# Substitutions in a minibinder against a MarR family regulator

The target is a MarR family transcriptional regulator from Methanobrevibacter sp.

Target sequence: MIDLNSGDERIPFTPVALYIDYISIQYTKYLKDNYPEITPRDFTYLSTIHHNPGLTQRELSEILFVSEANVAQIIKRLEKNELVHRGSDENNKSKKILNVTDKAKLIISSLLKEMYEFDSKFFEDYSDEEAEKFKKMIHAYYDWANLFVNFK

Starting binder sequence: SKALLIMNRMIILLIDVVPEHPDFTLDEALEQVKKEIKKDPVFDKYTKEDIQKGYEKLARDPDPLFKFLQ

The predicted pose of the binder on its target:
């Protein structure tokens, strides 16, 4: 059993993935406490739609590796909460496309500002070189994990 | 980490500026951020040289962030 609250001597023996899992649990709690109307998964959906305006639900299911049925359920809830709206494509009336609302943009912007402030509080005690190295290594790990999961 | 902290604060300002000015180009948004810096007391603890270094860090590739904020 790995004890993530232990001192520095356990750092070389603790797998990186366990730190990431625990950080994700803490992030989930932060979202629930500060954005109670939105599940943590909703932020993933909203961010993905905002980066890709005009997505269909099928394309969203492909990007997120989630069934079309699950996507439809989540989009229906997001629509009810006025965070997403569905429209028709001008060139294909049967094609439903997704966009985030202004309400969702405000929530995304608020969270994004909190993320930059959180980073700044952490990096206050580190040099620019140390902070740059940390961000590069996290990005490299993300790239490797994405390749490992999707391209064996 | 002066440059990173300064850049992050400038990004926070940009996050507020872009939605308030939907017709701004990237250059216009960055100029508005410079005006907001003069009003923001967080920047009082930094020299003009430090602020310029933080801005240069932001300016390396700001376009993806700007498009996301639009």
């Amino acid at each position: 059993m790995i004890d993530l609250n232990s001192g520095d001597e356990r750092i070389p023996f603790t797998p990186v993935a366990l730190y990431i899992d625990y950080i994700s649990i803490q992030y989930t709690k932060y979202l629930k406490d500060n954005y109670p109307e939105i599940t943590p998964r909703d932020f993933t959906y909203l961010s993905t739609i905002h980066h890709n305006p005009g997505l269909t639900q099928r394309e969203l299911s492909e990007i997120l590796f989630v069934s079309e049925a699950n996507v439809a359920q989540i989009i229906k809830r997001l629509e009810k909460n006025e965070l997403v709206h569905r429209g028709s494509d001008e060139n294909n009336k049967s094609k439903k496309i997704l966009n985030v609302t202004d309400k969702a943009k405000l929530i995304i912007s608020s969270l994004l500002k909190e993320m930059y402030e959180f980073d700044s509080k952490f990096f206050e005690d580190y040099s620019d070189e140390e902070a740059e190295k940390f961000k590069k290594m996290i990005h490299a790990y993300y790239d490797w994990a994405n390749l490992f999961v999707n391209f064996k | 980490s002066k440059a990173l902290l300064i850049m992050n604060r400038m990004i926070i300002l940009l996050i507020d500026v872009v939605p308030e000015h939907p017709d701004f180009t990237l250059d216009e948004a960055l100029e508005q951020v410079k005006k907001e810096i003069k009003k923001d007391p967080v920047f009082d603890k930094y020299t003009k040289e430090d602020i310029q270094k933080g801005y240069e860090k932001l300016a390396r590739d700001p376009d993806p962030l700007f498009k996301f904020l639009q």

All structures and binding effects here are computed estimates, which only experiments could confirm.

## L4Y and D16K

With L4Y and D16K in the binder, predicted binding was weaker than for the starting design, which served as the first reference. Y4 kept the leucine's contacts with target F123 and D128, reached A131 and hydrogen-bonded to K135. However, binder D16 had formed a salt bridge with target K113, and K16 found no stable partner. Placing like charges together may have outweighed the added contacts.

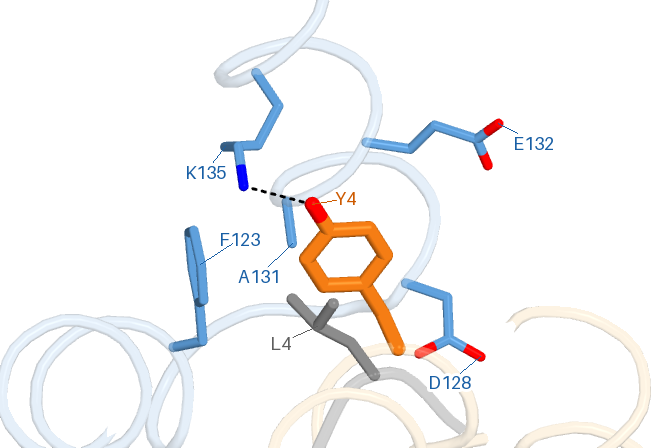
L4Y beside target F123, D128, A131, E132 and K135, with the old side chain gray, the new one orange and target residues blue. Here and below, any dashes link polar atoms that lie close in one sampled model; the text counts only contacts that most of the models share.

## L4F and D16I

This mutant also ranked worse. F4 extended the leucine's packing from target F123 to D128, A131, E132 and K135, while I16 lay against target K113 without pairing with its charge. Both mutants so far had added an aromatic ring and removed the salt bridge, so the two effects could not be separated.

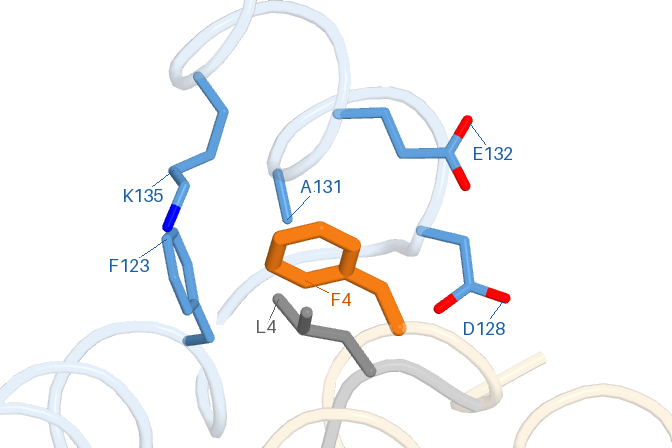
L4F with target F123, D128, A131, E132 and K135.

## I11F and I15M

The pair I11F and I15M was predicted to impair binding. In the reference, both isoleucines packed against target Y116, and I15 also touched S109, L112 and K113. The mutant could not be placed reliably, so any poor fit of the bulky ring or flexible methionine remained conjecture.

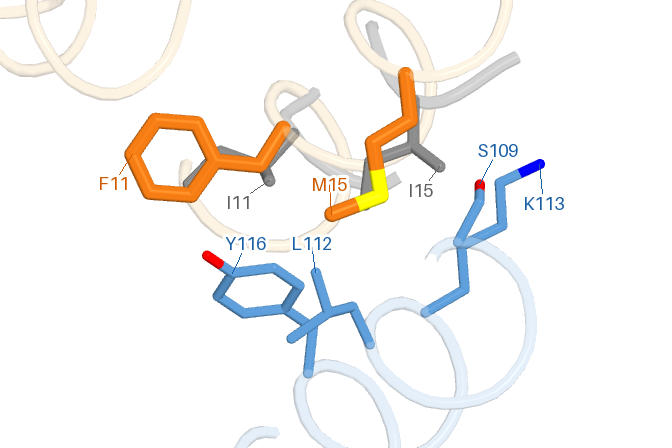
I15M and I11F near target S109, L112, K113 and Y116.

## S1R and L5V

Predicted binding was reduced by S1R with L5V. Binder S1 had made a backbone hydrogen bond to target Y126 and rested on S127 and D128. R1 bonded to the D128 backbone instead, forming no salt bridge. V5 touched the same target residues as leucine (S120, F123 and E124), perhaps less snugly, and binder N8 lost its hydrogen bond to target S120.

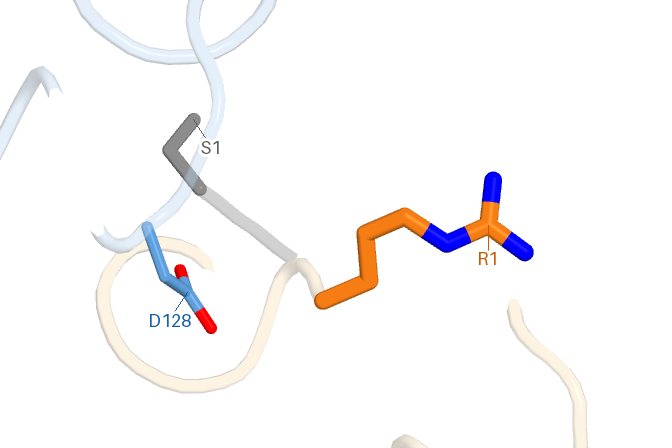
S1R near target D128, with the old binder laid onto the new pose.

## I15S and F68Y

Together, I15S and F68Y were predicted to destabilize the complex severely, and no dependable pose emerged. Serine removed most of the nonpolar side chain that had met target L112 and Y116. Tyrosine added a hydroxyl to a ring that had sat against target H50, H51, I108 and L112. Either could have made these patches less favorable to bury.

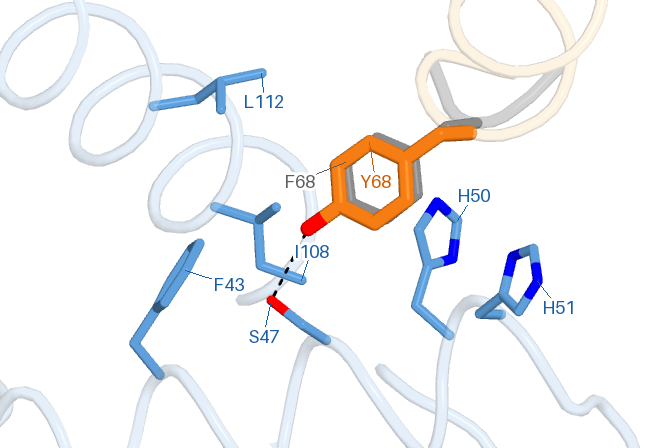
F68Y among target F43, S47, H50, H51, I108 and L112.

## A3P and I15R

The A3P and I15R mutant ranked far worse and had no trustworthy pose. The backbone of binder A3 had hydrogen-bonded to target D128, and proline lacks the amide hydrogen needed to donate such a bond. Arginine brought a positive charge to a position that had packed against target L112 and K113. Both were plausible liabilities.

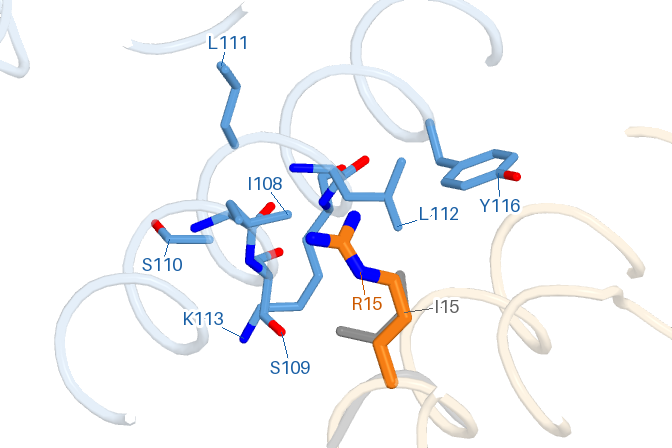
I15R near target S109, L112, K113 and Y116, with the mutant laid onto the earlier design's pose.

## L14F and I15L

Predicted binding was weaker with L14F and I15L. Binder position 14 had no lasting target contact as either residue. L15 still packed on target L112, K113 and Y116, but met S109 through a backbone hydrogen bond in place of packing. Isoleucine's shape may have fitted better, although F14 could also have disturbed the binder itself.

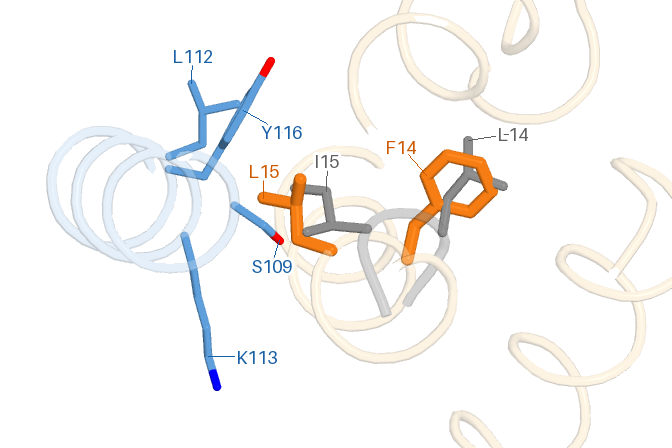
I15L and L14F, shown with target S109, L112, K113 and Y116.

## L4I and D63E

L4I with D63E improved predicted binding, and this mutant became the reference. I4 kept its backbone hydrogen bond to target D128, while its packing shifted from F123 to D128 and A131. Binder position 63 had no persistent target contact before or after. A better fit of the compact, branched isoleucine was the more direct explanation, though it was not tested alone.

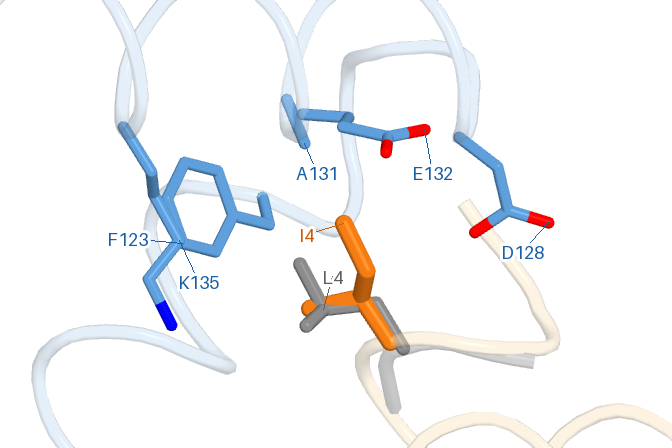
L4I beside target F123, D128, A131, E132 and K135.

## S1F and L5R

Against the new reference, S1F and L5R were predicted to impair binding greatly. F1 only grazed target D128 and lost the serine's backbone bond to Y126. R5 gained a salt bridge with target E124 but gave up the leucine's packing on F123. An exposed charge pair may have been poor compensation for these losses.

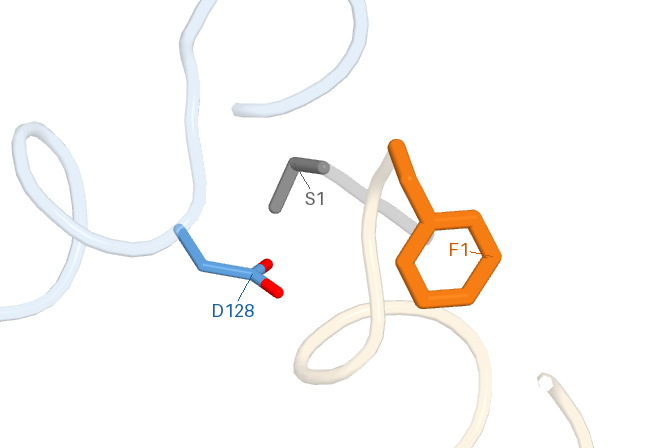
S1F near target D128, with the old binder superposed on the new pose.

## L5Y and R9L

Predicted binding was much weaker with L5Y and R9L, and the pose was uncertain. Binder L5 had fitted against target S120, F123 and E124, where tyrosine may have been too large. R9L also removed the charge that, in this reference, formed a salt bridge with target E117.

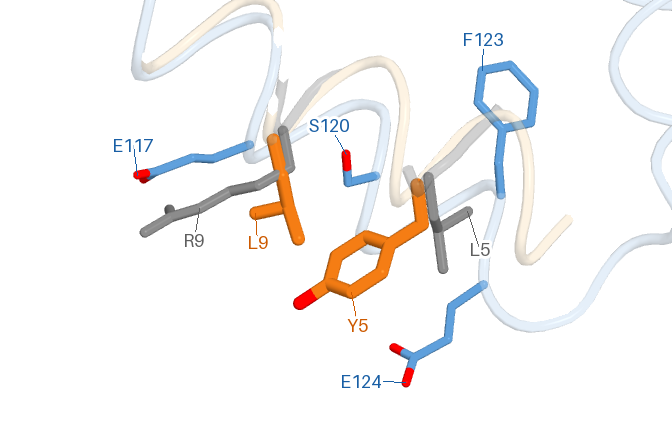
L5Y and R9L with target E117, S120, F123 and E124.

## I12A and D16L

The combination of I12A and D16L ranked far worse, with no reliable placement on the target. Binder I12 had packed against target K113, Y116 and E117, a surface that alanine was probably too short to cover. Leucine could not replace the salt bridge between binder D16 and target K113.

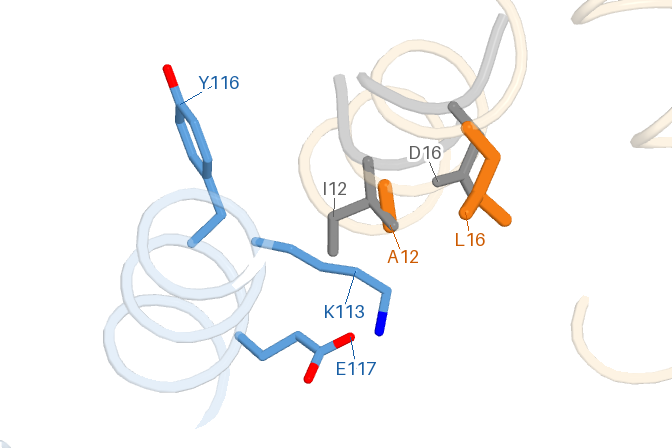
I12A and D16L facing target K113, Y116 and E117.

## S1G and H21N

Predicted binding was essentially unchanged by S1G and H21N, and the reference was kept. G1 lost the serine's packing on target S127 and D128 but preserved the backbone bond to Y126. Binder loop position 21 made no regular target contact in either form. The backbone at position 1 therefore seemed to matter more than its side chain.

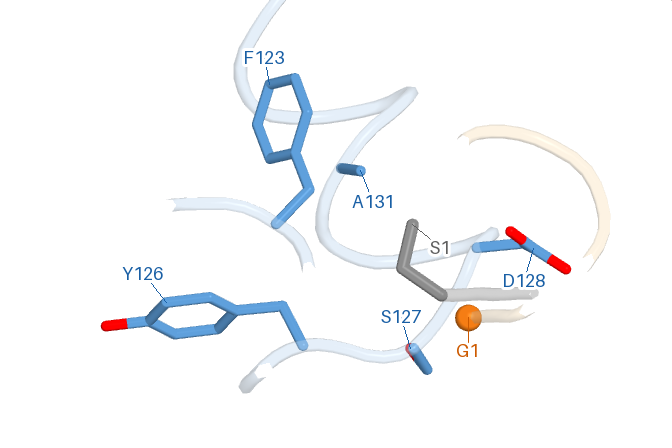
S1G beside target F123, Y126, S127, D128 and A131.

## A3R and M10L

A3R with M10L was predicted to stabilize the complex, and both were carried forward. R3 retained the alanine's backbone bond to target D128, packed against that residue and added salt bridges to D128 and E132. Nearby, binder I4 lost its contacts with target D128 but reached K135. Neither M10 nor L10 engaged the target consistently, so arginine's match to the acidic patch was the likelier source of the gain.

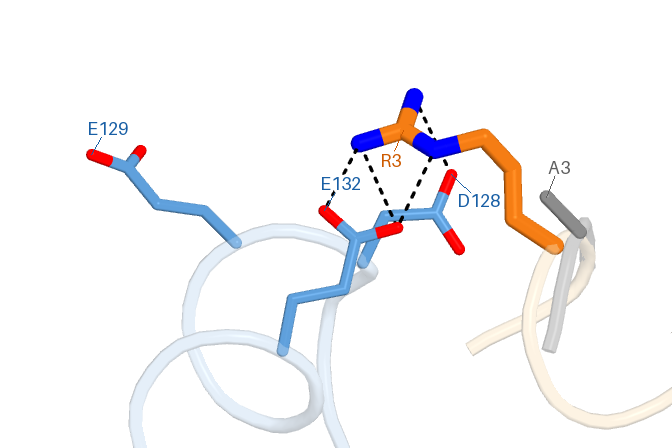
A3R near target D128, E129 and E132.

## P19V and L58F

The P19V and L58F mutant ranked better and became the next reference. Binder P19 had made no sustained target contact, whereas V19 packed on target L106, extending the nonpolar face of the binder's first helix. Replacing proline may also have regularized that helix. Position 58 had no stable target contact either way, though F58 could have helped within the binder.

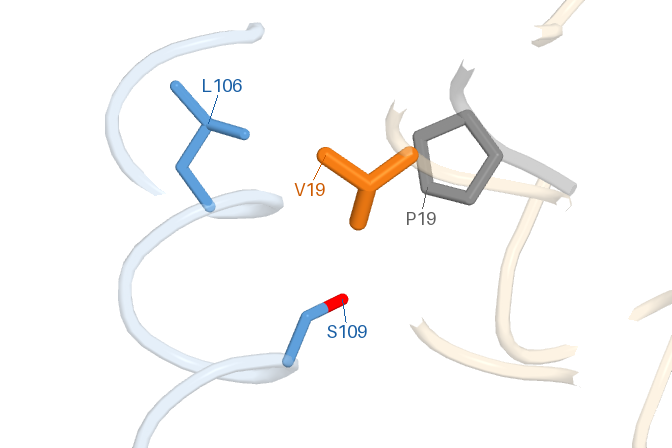
P19V with target L106 and S109.

## R3A and I4F

Predicted binding was reduced when R3A was combined with I4F. Returning to alanine removed the salt bridges to target D128 and E132. F4 kept the packing on target A131, E132 and K135 and gained contacts with D128, but lost F123, which I4 touched in this reference. The result fitted a useful role for R3, although the aromatic ring may have shared the blame.

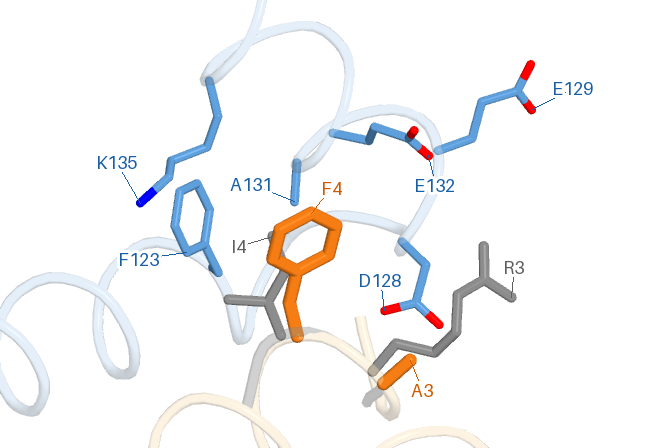
I4F and R3A alongside target F123, D128, E129, A131, E132 and K135.

## L65A and F68Y

L65A and F68Y were predicted to destabilize the complex strongly. Binder L65 had only brushed target L112, and alanine lost that contact. Y68 kept the phenylalanine's interactions with target H50, H51 and L112 but no longer packed on I108. These modest changes did not fully explain so large a drop. The hydroxyl may have been unwelcome, or A65 may have loosened the binder's own packing.

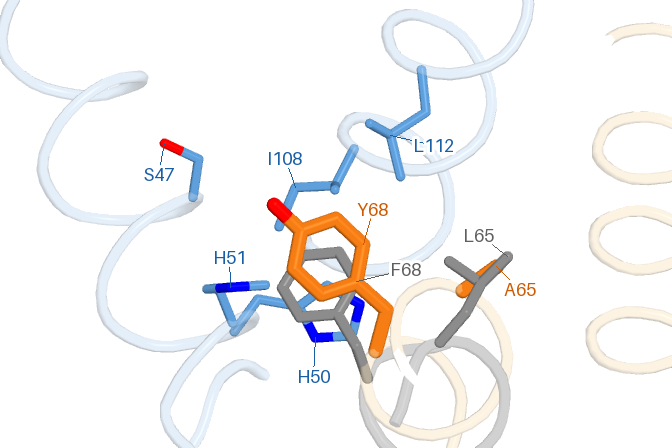
F68Y and L65A near target S47, H50, H51, I108 and L112.

## S1N and L69V

With S1N and L69V, predicted binding was far weaker. N1 lost the serine's hydrogen bonds to target F123, Y126 and D128. Binder K2 also lost its backbone bond to D128, and binder R3 its salt bridges. V69 gave up the leucine's light contacts with target H50, S109 and L112. Disruption at the binder's N-terminus looked like the larger problem, although neither substitution was isolated.

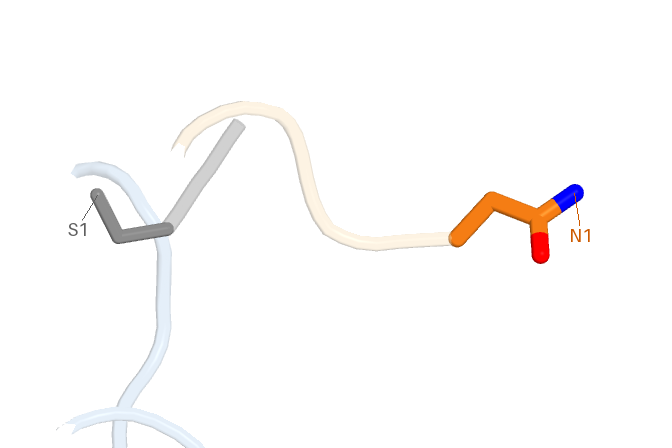
S1N with the old binder laid onto the new pose and no target residue close enough to be drawn.

## N8R and Q70Y

This mutant ranked far worse and yielded no credible pose. Binder N8 had packed on target Y116 and hydrogen-bonded to its backbone and to S120, a short-range arrangement that a long arginine might not reproduce. Binder Q70 had bonded to target K105 through its backbone, which tyrosine could in principle still do, making N8R the more obvious suspect.

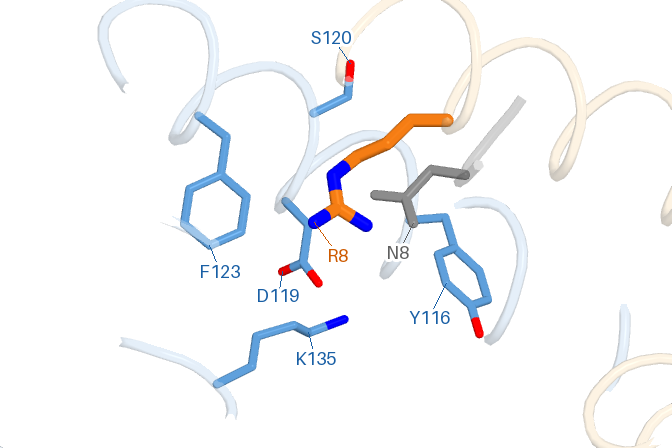
N8R among target Y116, D119, S120, F123 and K135.

## The final design and what the predictions favor

The best design was the reference established by P19V and L58F. It carried A3R, L4I, M10L, P19V, L58F and D63E, ranked far better than the start and had a confidently predicted interface.

Final binder sequence: SKRILIMNRLIILLIDVVVEHPDFTLDEALEQVKKEIKKDPVFDKYTKEDIQKGYEKFARDPEPLFKFLQ

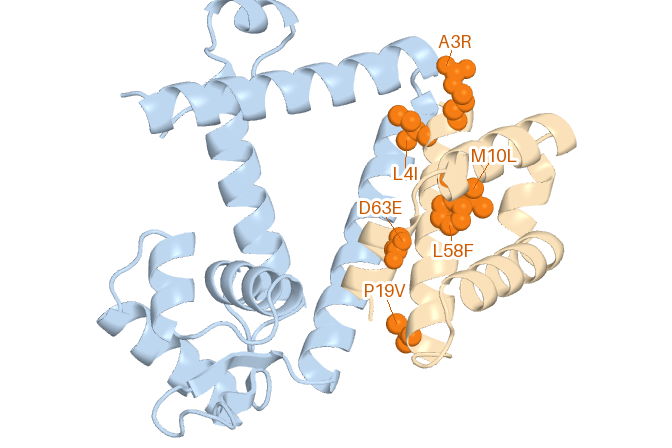
The whole final complex, with the target pale blue, the binder pale orange and side chains that differ from the start shown as orange spheres.

Because substitutions came in pairs, the preferences at individual positions remained inferences. The predictions favored a binder helix with medium-sized aliphatic side chains facing the target: I4 against F123 and A131, L5 against F123, I11, I12 and I15 around Y116, and V19 against L106. From another helix, binder F68 covered target H50, H51, I108 and L112.

Polar residues were favored where they had specific partners: binder R3 with target D128 and E132, binder N8 with target Y116 and S120, and binder D16 with target K113. A small serine or glycine at binder position 1 preserved the backbone bond to target Y126.

The predictions argued against larger residues at binder position 1, aromatic rings at 4, tyrosine at 68 and shortened side chains at 12, 65 or 69. Every mutant that replaced binder L5, I15 or D16 also ranked worse. Overall, this target appeared to favor close aliphatic packing along the binder helix, matched charges at its edges and an N-terminal backbone free to bond with the target around Y126 and D128.